# Mutating a minibinder against a Xanthomonas nuclear transport factor 2 family protein

The target was a nuclear transport factor 2 family protein from Xanthomonas.

Target sequence: MSPVPRHLVAAATPAAGARGSARIDAAQPLVEDRHAASGGPRWQRSMRGMRVLCAISLWLSAFAAIAGESPVRTVQTFYAWAIAPKHADGDVAQVRHLLGRELFAALEAQRAYEAACAKLVPADVKPHMLDQSPFFLWPDQPTALVSTTAQVTGDTAQVRARLAIDDQQWTDTLVLGRQDDRWVILDIAWQEGTLTQRLAAFAAQRCAP

Starting binder sequence: SYDDMSNEELIEALFNEVLKDYFKDLAGIDIDFEETITPPKLPNGKTVTVTIKKKGGKKDVEIAVQ

Here is the predicted structure of the unmutated complex.
Amino acid sequence: MSPVPRHLVAAATPAAGARGSARIDAAQPLVEDRHAASGGPRWQRSMRGMRVLCAISLWLSAFAAIAGESPVRTVQTFYAWAIAPKHADGDVAQVRHLLGRELFAALEAQRAYEAACAKLVPADVKPHMLDQSPFFLWPDQPTALVSTTAQVTGDTAQVRARLAIDDQQWTDTLVLGRQDDRWVILDIAWQEGTLTQRLAAFAAQRCAP
Amino acid sequence: SYDDMSNEELIEALFNEVLKDYFKDLAGIDIDFEETITPPKLPNGKTVTVTIKKKGGKKDVEIAVQ
Repeated sequence: MSPVPRHLVAAATPAAGARGSARIDAAQPLVEDRHAASGGPRWQRSMRGMRVLCAISLWLSAFAAIAGESPVRTVQTFYAWAIAPKHADGDVAQVRHLLGRELFAALEAQRAYEAACAKLVPADVKPHMLDQSPFFLWPDQPTALVSTTAQVTGDTAQVRARLAIDDQQWTDTLVLGRQDDRWVILDIAWQEGTLTQRLAAFAAQRCAP
Repeated sequence: SYDDMSNEELIEALFNEVLKDYFKDLAGIDIDFEETITPPKLPNGKTVTVTIKKKGGKKDVEIAVQ
């Protein structure tokens, strides 16, 4: 499904929506209800249209359920937090509402793992810990979110986020799902590996004495 | 098949009943974005794809029916 605009009219202005191949004047049967006093035969003609309208209404209800808040907004809000000058992962609870239940639990488990490891080494030894934000592949994290491209299918979405530091850009892919009627982040895929794989790897390691 | 809804009527219904609110929700996004939504197939088996774009402050909506 390429976004080649076969149906677009170049003058598409935001509030008006698509003027593409849609001839909005198809509303003549509908808008002609100004002649509603004569609606008998037109209503009869709509008997077949009633089945189509009922099916379309059910379809629109299903579409409305998946077209609630945008997953792009979730991603934008998350990166505004994650990129902030404090570099990171301040208190993950601050973005709990943007994270899937399993991902949040894994982040909390990673915090508990690091606390436990810190107790097993001498006070002057750096314990096993992740020395960077967990959300980015490399320690030199981005300073900007440049753009996003999202694909939404049902209760899932993939959002490709173009990130930047100085003159370098790359794309991380976020996997989102709906939980509690909100779009939440389930995982982040980098050029190699994913956030959930990173967290599982931490959970599998033993702290050395 | 008793599919009486033309593509034009479908696009208008989709815009008037759903996309206006969705587009309003996106109004606060400041970065360039593109979002492609693929709802469930229509009862007549056709697939609708909606792409919403914002580039350089310009907003655009593309609806494709197959």

All structures and binding outcomes described here were computed predictions, and none was measured.

## 1. I29N

Binder loop residue I29 rested against target V72 and R73. Replacing it with asparagine was expected to leave affinity about the same, so the starting binder remained the parent sequence. In a shifted pose, N29 hydrogen-bonded to target Q76, perhaps offsetting the lost packing.

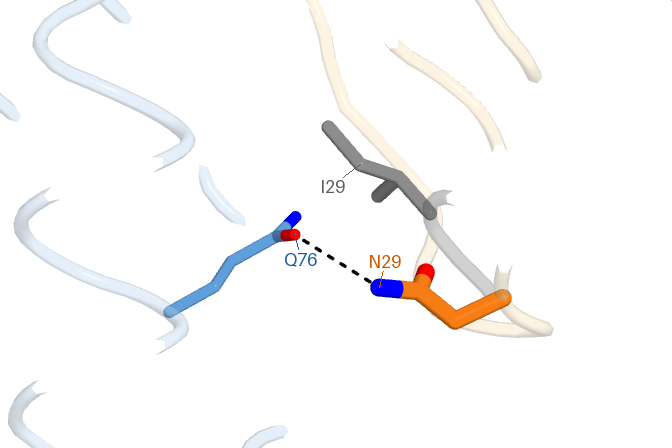
I29N near target Q76, with the old side chain gray, the new one orange and target residues blue. In every panel, a dashed line is a polar contact in that particular model; the description keeps to bonds found in a majority of the models.

## 2. L42E/E62R

Binder L42, in a loop, lay against target W59, while E62, on the binder's third strand, grazed target R6. The pair was expected to reduce affinity greatly and was dropped. No reliable complex emerged. Putting a charge against tryptophan may have been costly, but neither mutation was tested alone.

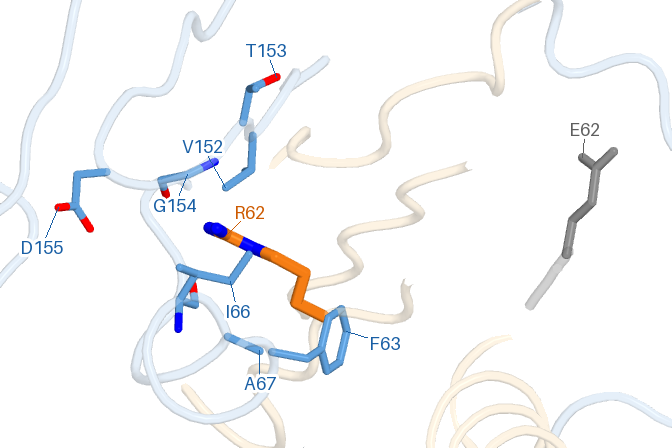
E62R overlaid on the parent pose, with target residues including F63, I66 and V152.

## 3. F33P

F33, on the binder's first strand, contacted target V72. Proline here was expected to reduce affinity sharply and was not kept. The binder could not be placed with confidence. Proline lacks both an aromatic ring and a backbone NH, so it probably removed packing and distorted a strand that paired with the target.

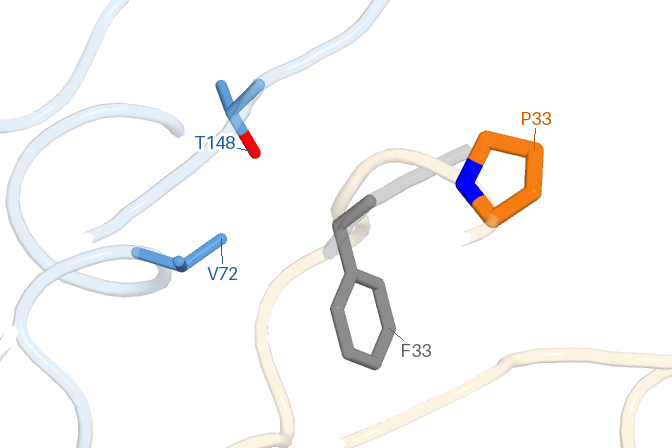
F33P overlaid on the parent pose, beside target V72 and T148.

## 4. E35Y

On the same strand, binder E35 hydrogen-bonded to target S70 and nestled among P71, V72, A150 and V152. Tyrosine was expected to reduce affinity, so glutamate stayed. The binding mode became uncertain, possibly because the bulky ring could not reproduce glutamate's fit and hydrogen bond.

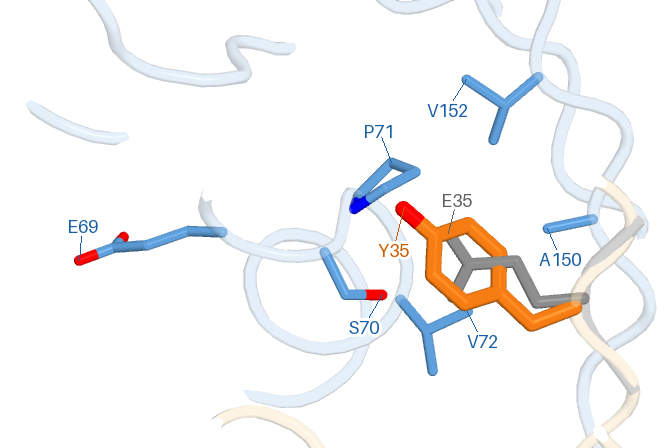
E35Y overlaid on the parent pose, among target S70, P71, V72, A150 and V152.

## 5. G28W

G28, at the end of the binder's helix, only brushed target R73. Expected affinity was essentially unchanged with tryptophan, and the parent sequence stood. The ring packed against R73, but the pose moved and binder contacts with target W59 and A55 were lost, which may have cancelled the gain.

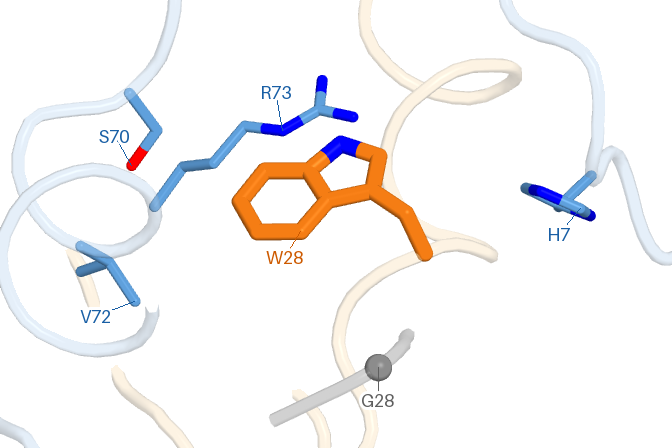
G28W with target H7, S70, V72 and R73.

## 6. E8W

Binder helix residue E8 had no consistent target partner. Tryptophan was expected to make little difference to affinity and was not adopted. It reached target L30 as the binder shifted, while binder L14 lost target W59 and F63. Packing seemed to have been redistributed without net benefit.

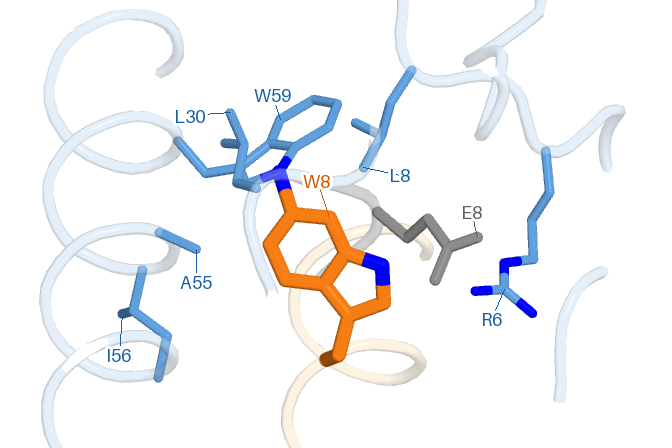
E8W with target residues including L30, I56 and W59.

## 7. V48I/Q66S

V48, on the binder's second strand, touched target W59, and the binder's terminal Q66 touched target M1. The design was expected to match the parent sequence in affinity and was set aside. In the shifted pose, I48 still met W59, consistent with a conservative substitution. S66 had no lasting contact, while binder I63 gained a backbone hydrogen bond to target A22.

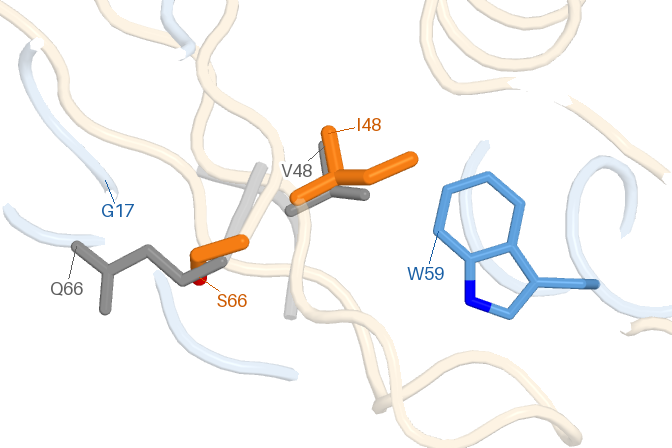
V48I/Q66S with target G17 and W59.

## 8. E34K/E35Q

Binder E34 paired through its backbone with target T148 and A150 and touched T149, while binder E35 hydrogen-bonded to target S70. Mutating both was expected to reduce affinity severely, and both glutamates were retained. No dependable pose was found. Together with E35Y, this suggested that position 35 preferred glutamate, although the lysine could also have been responsible.

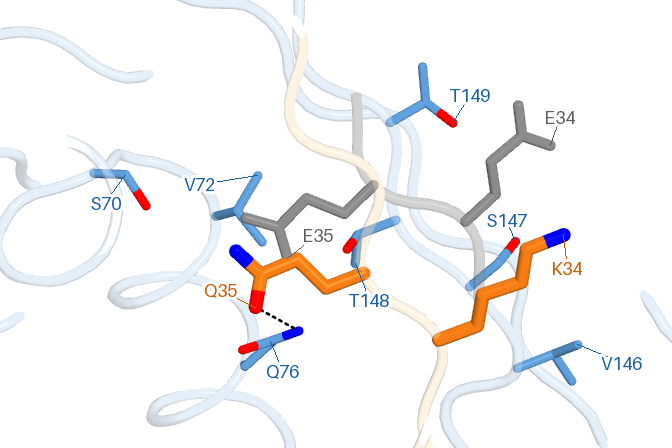
E34K/E35Q with target residues including S70, V72, T148 and T149.

## 9. I37V/V65K

I37, on the binder's first strand, packed against target F63 and V152, while V65, on its third, lacked a steady partner. These mutations were expected to reduce affinity greatly and were discarded. The complex was too uncertain to interpret. Valine may have underfilled a hydrophobic contact, or lysine may have brought an unwelcome charge.

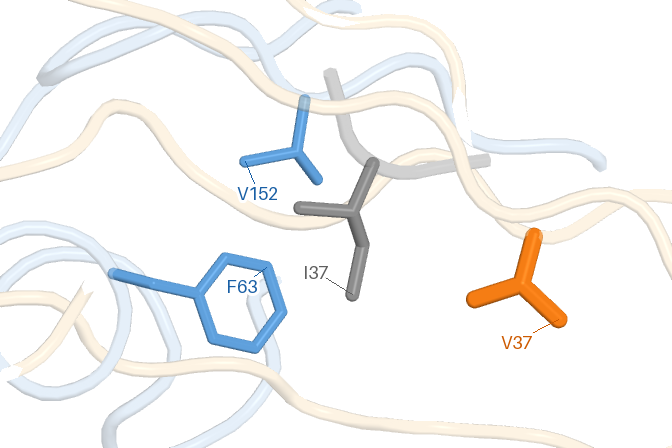
I37V overlaid on the parent pose, beside target F63 and V152.

## 10. I29K

Binder I29, which touched target V72 and R73, was next changed to lysine. This was expected to reduce affinity, and isoleucine remained. The design had no convincing pose. Since neutral asparagine had been tolerated, repulsion from R73 was a likelier cause than lost hydrophobicity.

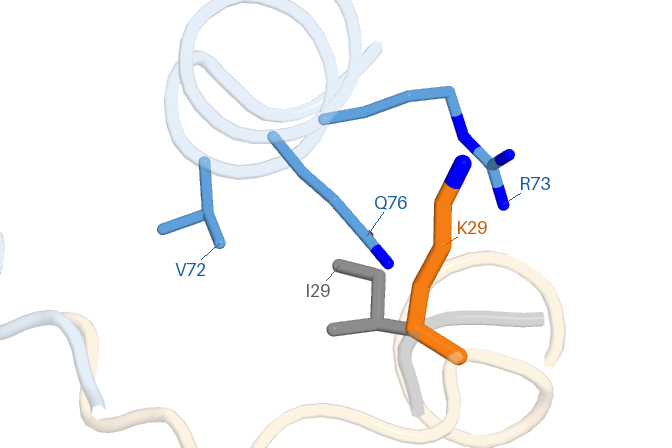
I29K overlaid on the parent pose, near target V72, R73 and Q76.

## 11. N16E

N16, in the binder's helix, made no persistent contact with the target. Glutamate was expected to enhance affinity, and N16E entered the parent sequence. E16 only skimmed target P5 and H7, but the pose shifted and the backbone of binder G28 gained a hydrogen bond to target Q76. Such sparse contacts did not clearly explain the improvement.

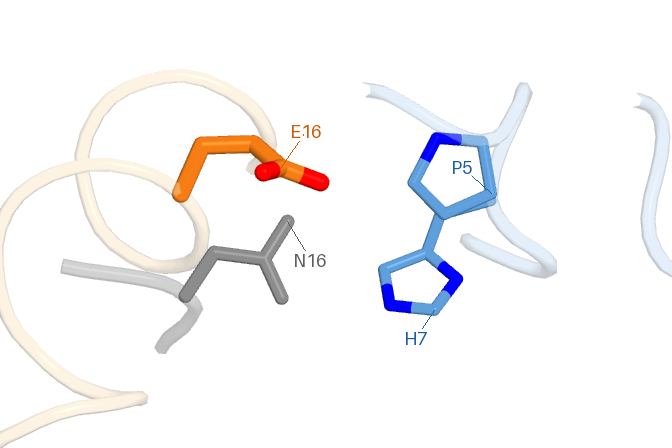
N16E with target P5 and H7.

## 12. D30Y

In the new parent sequence, binder loop residue D30 hydrogen-bonded through its backbone to target Q76. Tyrosine was expected to reduce affinity and was rejected. Y30 hardly reached Q76, and as the pose moved, binder G28 lost its bond to Q76 and binder I31 left target T148. Other packing was gained, so the cause remained unclear.

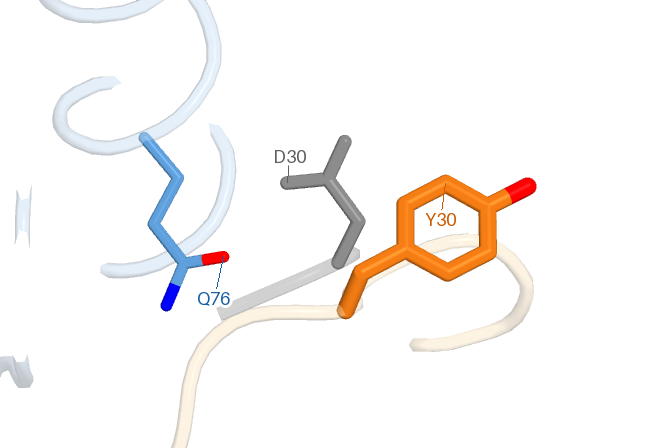
D30Y beside target Q76.

## 13. F23L/A64D

Binder helix residue F23 had no regular target contact, and A64, on the third strand, lightly touched target G20 and S21. Together the mutations were expected to enhance affinity, and both were carried forward.

L23 still had no steady partner, while D64 just reached target R19. Charge attraction or altered packing within the binder might have helped, but their effects could not be separated. The Q76 bonds and T148 contact lost with D30Y disappeared here too, so they were apparently dispensable.

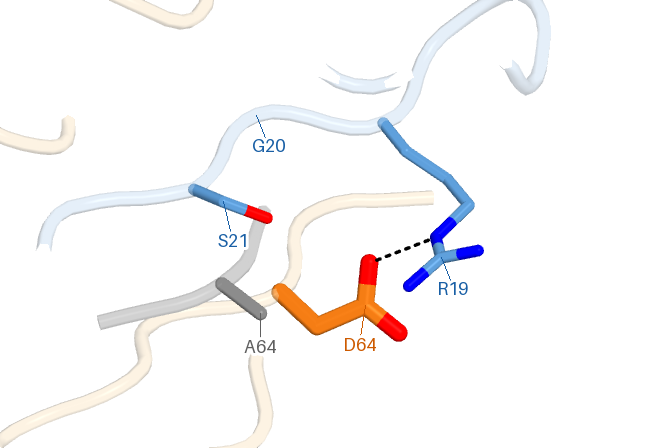
A64D with target R19, G20 and S21.

## 14. E17Q/K59R

Binder helix residue E17 lay against target W43 and L60, and binder K59, on the third strand, against target A26. The double mutation was expected to reduce affinity, leaving the parent sequence in place. Neither new side chain held a contact in the shifted pose, and binder V50 lost target F63. Either seemingly mild substitution could have loosened the packing.

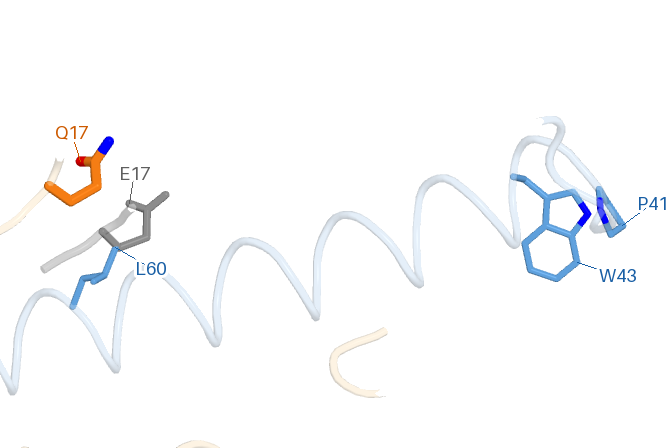
E17Q with target P41, W43 and L60.

## 15. K59L

Binder K59, in contact with target A26, was then mutated alone. Leucine was expected to enhance affinity and joined the parent sequence. L59 packed against target I24 and paired with its backbone. The pose also moved: binder Y2 gained target L58 and binder L10 gained target W59, while binder V18 left target L60, F63 and A64. A nonpolar side chain plausibly suited I24 better than lysine or arginine, helping the strands pair.

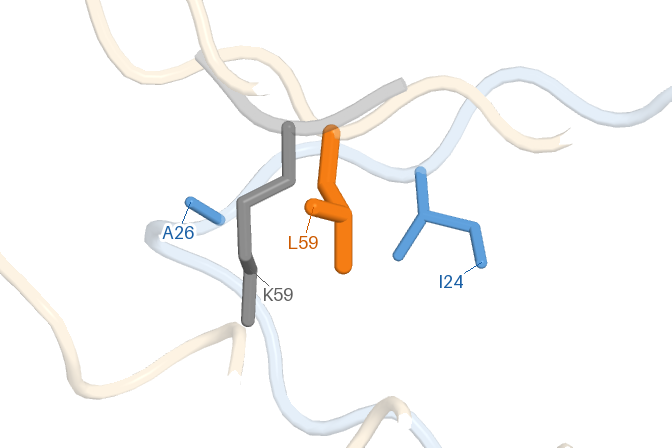
K59L with target I24 and A26.

## 16. F33Y/V65E

Binder F33 rested on target V72, and binder V65 now shared a backbone hydrogen bond with target A18. This combination was expected to reduce affinity steeply and was abandoned. No trustworthy pose resulted. A hydroxyl in a nonpolar site or a charge on the pairing strand could have been the cause. Both positions had appeared in earlier large losses, so neither could be singled out.

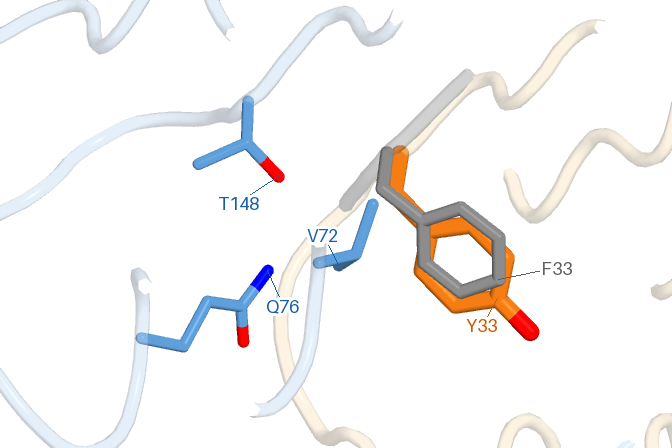
F33Y overlaid on the parent pose, near target V72, Q76 and T148.

## 17. F15Y/T36I

Binder helix residue F15 had no stable target contact, while binder T36 paired with the backbone of target A150 and V152. No appreciable change in affinity was expected, and the parent sequence was kept. Y15 reached target I24, and I36 preserved the backbone bonds while touching target Q151. The shifted binder lost the contacts recently gained by Y2 and L10, possibly balancing these additions.

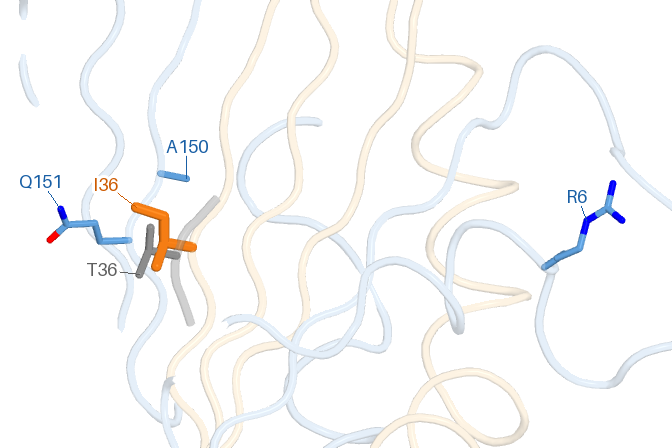
T36I with target R6, A150 and Q151.

## What the predictions favored

The best design was design 15, carrying N16E/F23L/K59L/A64D. These mutations were expected to enhance affinity greatly over the starting binder, and the interface was predicted with confidence.

Final binder sequence: SYDDMSNEELIEALFEEVLKDYLKDLAGIDIDFEETITPPKLPNGKTVTVTIKKKGGKLDVEIDVQ

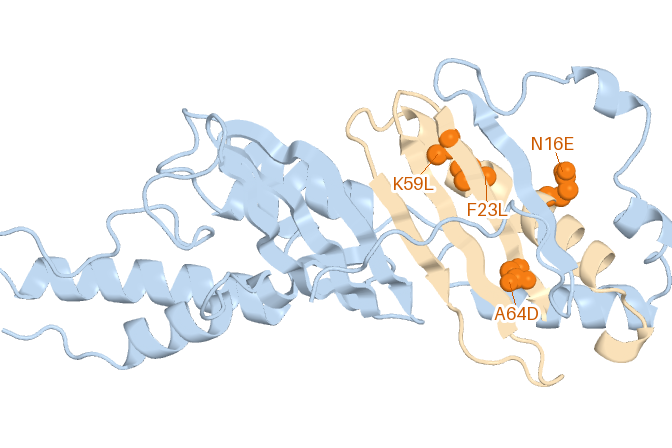
The final complex, with the target pale blue, the binder pale orange and side chains that differ from the start as orange spheres.

The predictions favored a binder that paired with two target strands. Binder D32, E34, T36 and T38 bonded to the backbone of target T148, A150 and V152, while alternate binder residues from G57 to V65 ran along target A26 to A18. Between the bonds of the first pairing, the favored side chains were phenylalanine at binder position 33 against target V72, glutamate at 35 for target S70 and, less certainly, isoleucine at 37 against target I66 and V152. Along the second, they were leucine at binder position 59 against target I24 and acidic residues at 60, 62 and 64 facing target R23 and R19.

Nonpolar binder residues L10, L14, V18, P39, L42 and V48 covered target W59, F63 and I66, while binder E12 and D25 formed salt bridges with target R42 and R73. Adding tryptophan at binder position 8 or 28 brought no predicted benefit.

Every accepted design made the binder more negative, and every design that made it more positive was expected to reduce affinity, although F33Y/V65E showed that extra negative charge was not sufficient. The predictions argued against proline at binder position 33, tyrosine at 30 or 35, and lysine at 29 near target R73. On the weaker evidence of paired mutations, they also favored keeping binder E17, E34 and E62 and avoiding charged side chains at binder positions 42 and 65.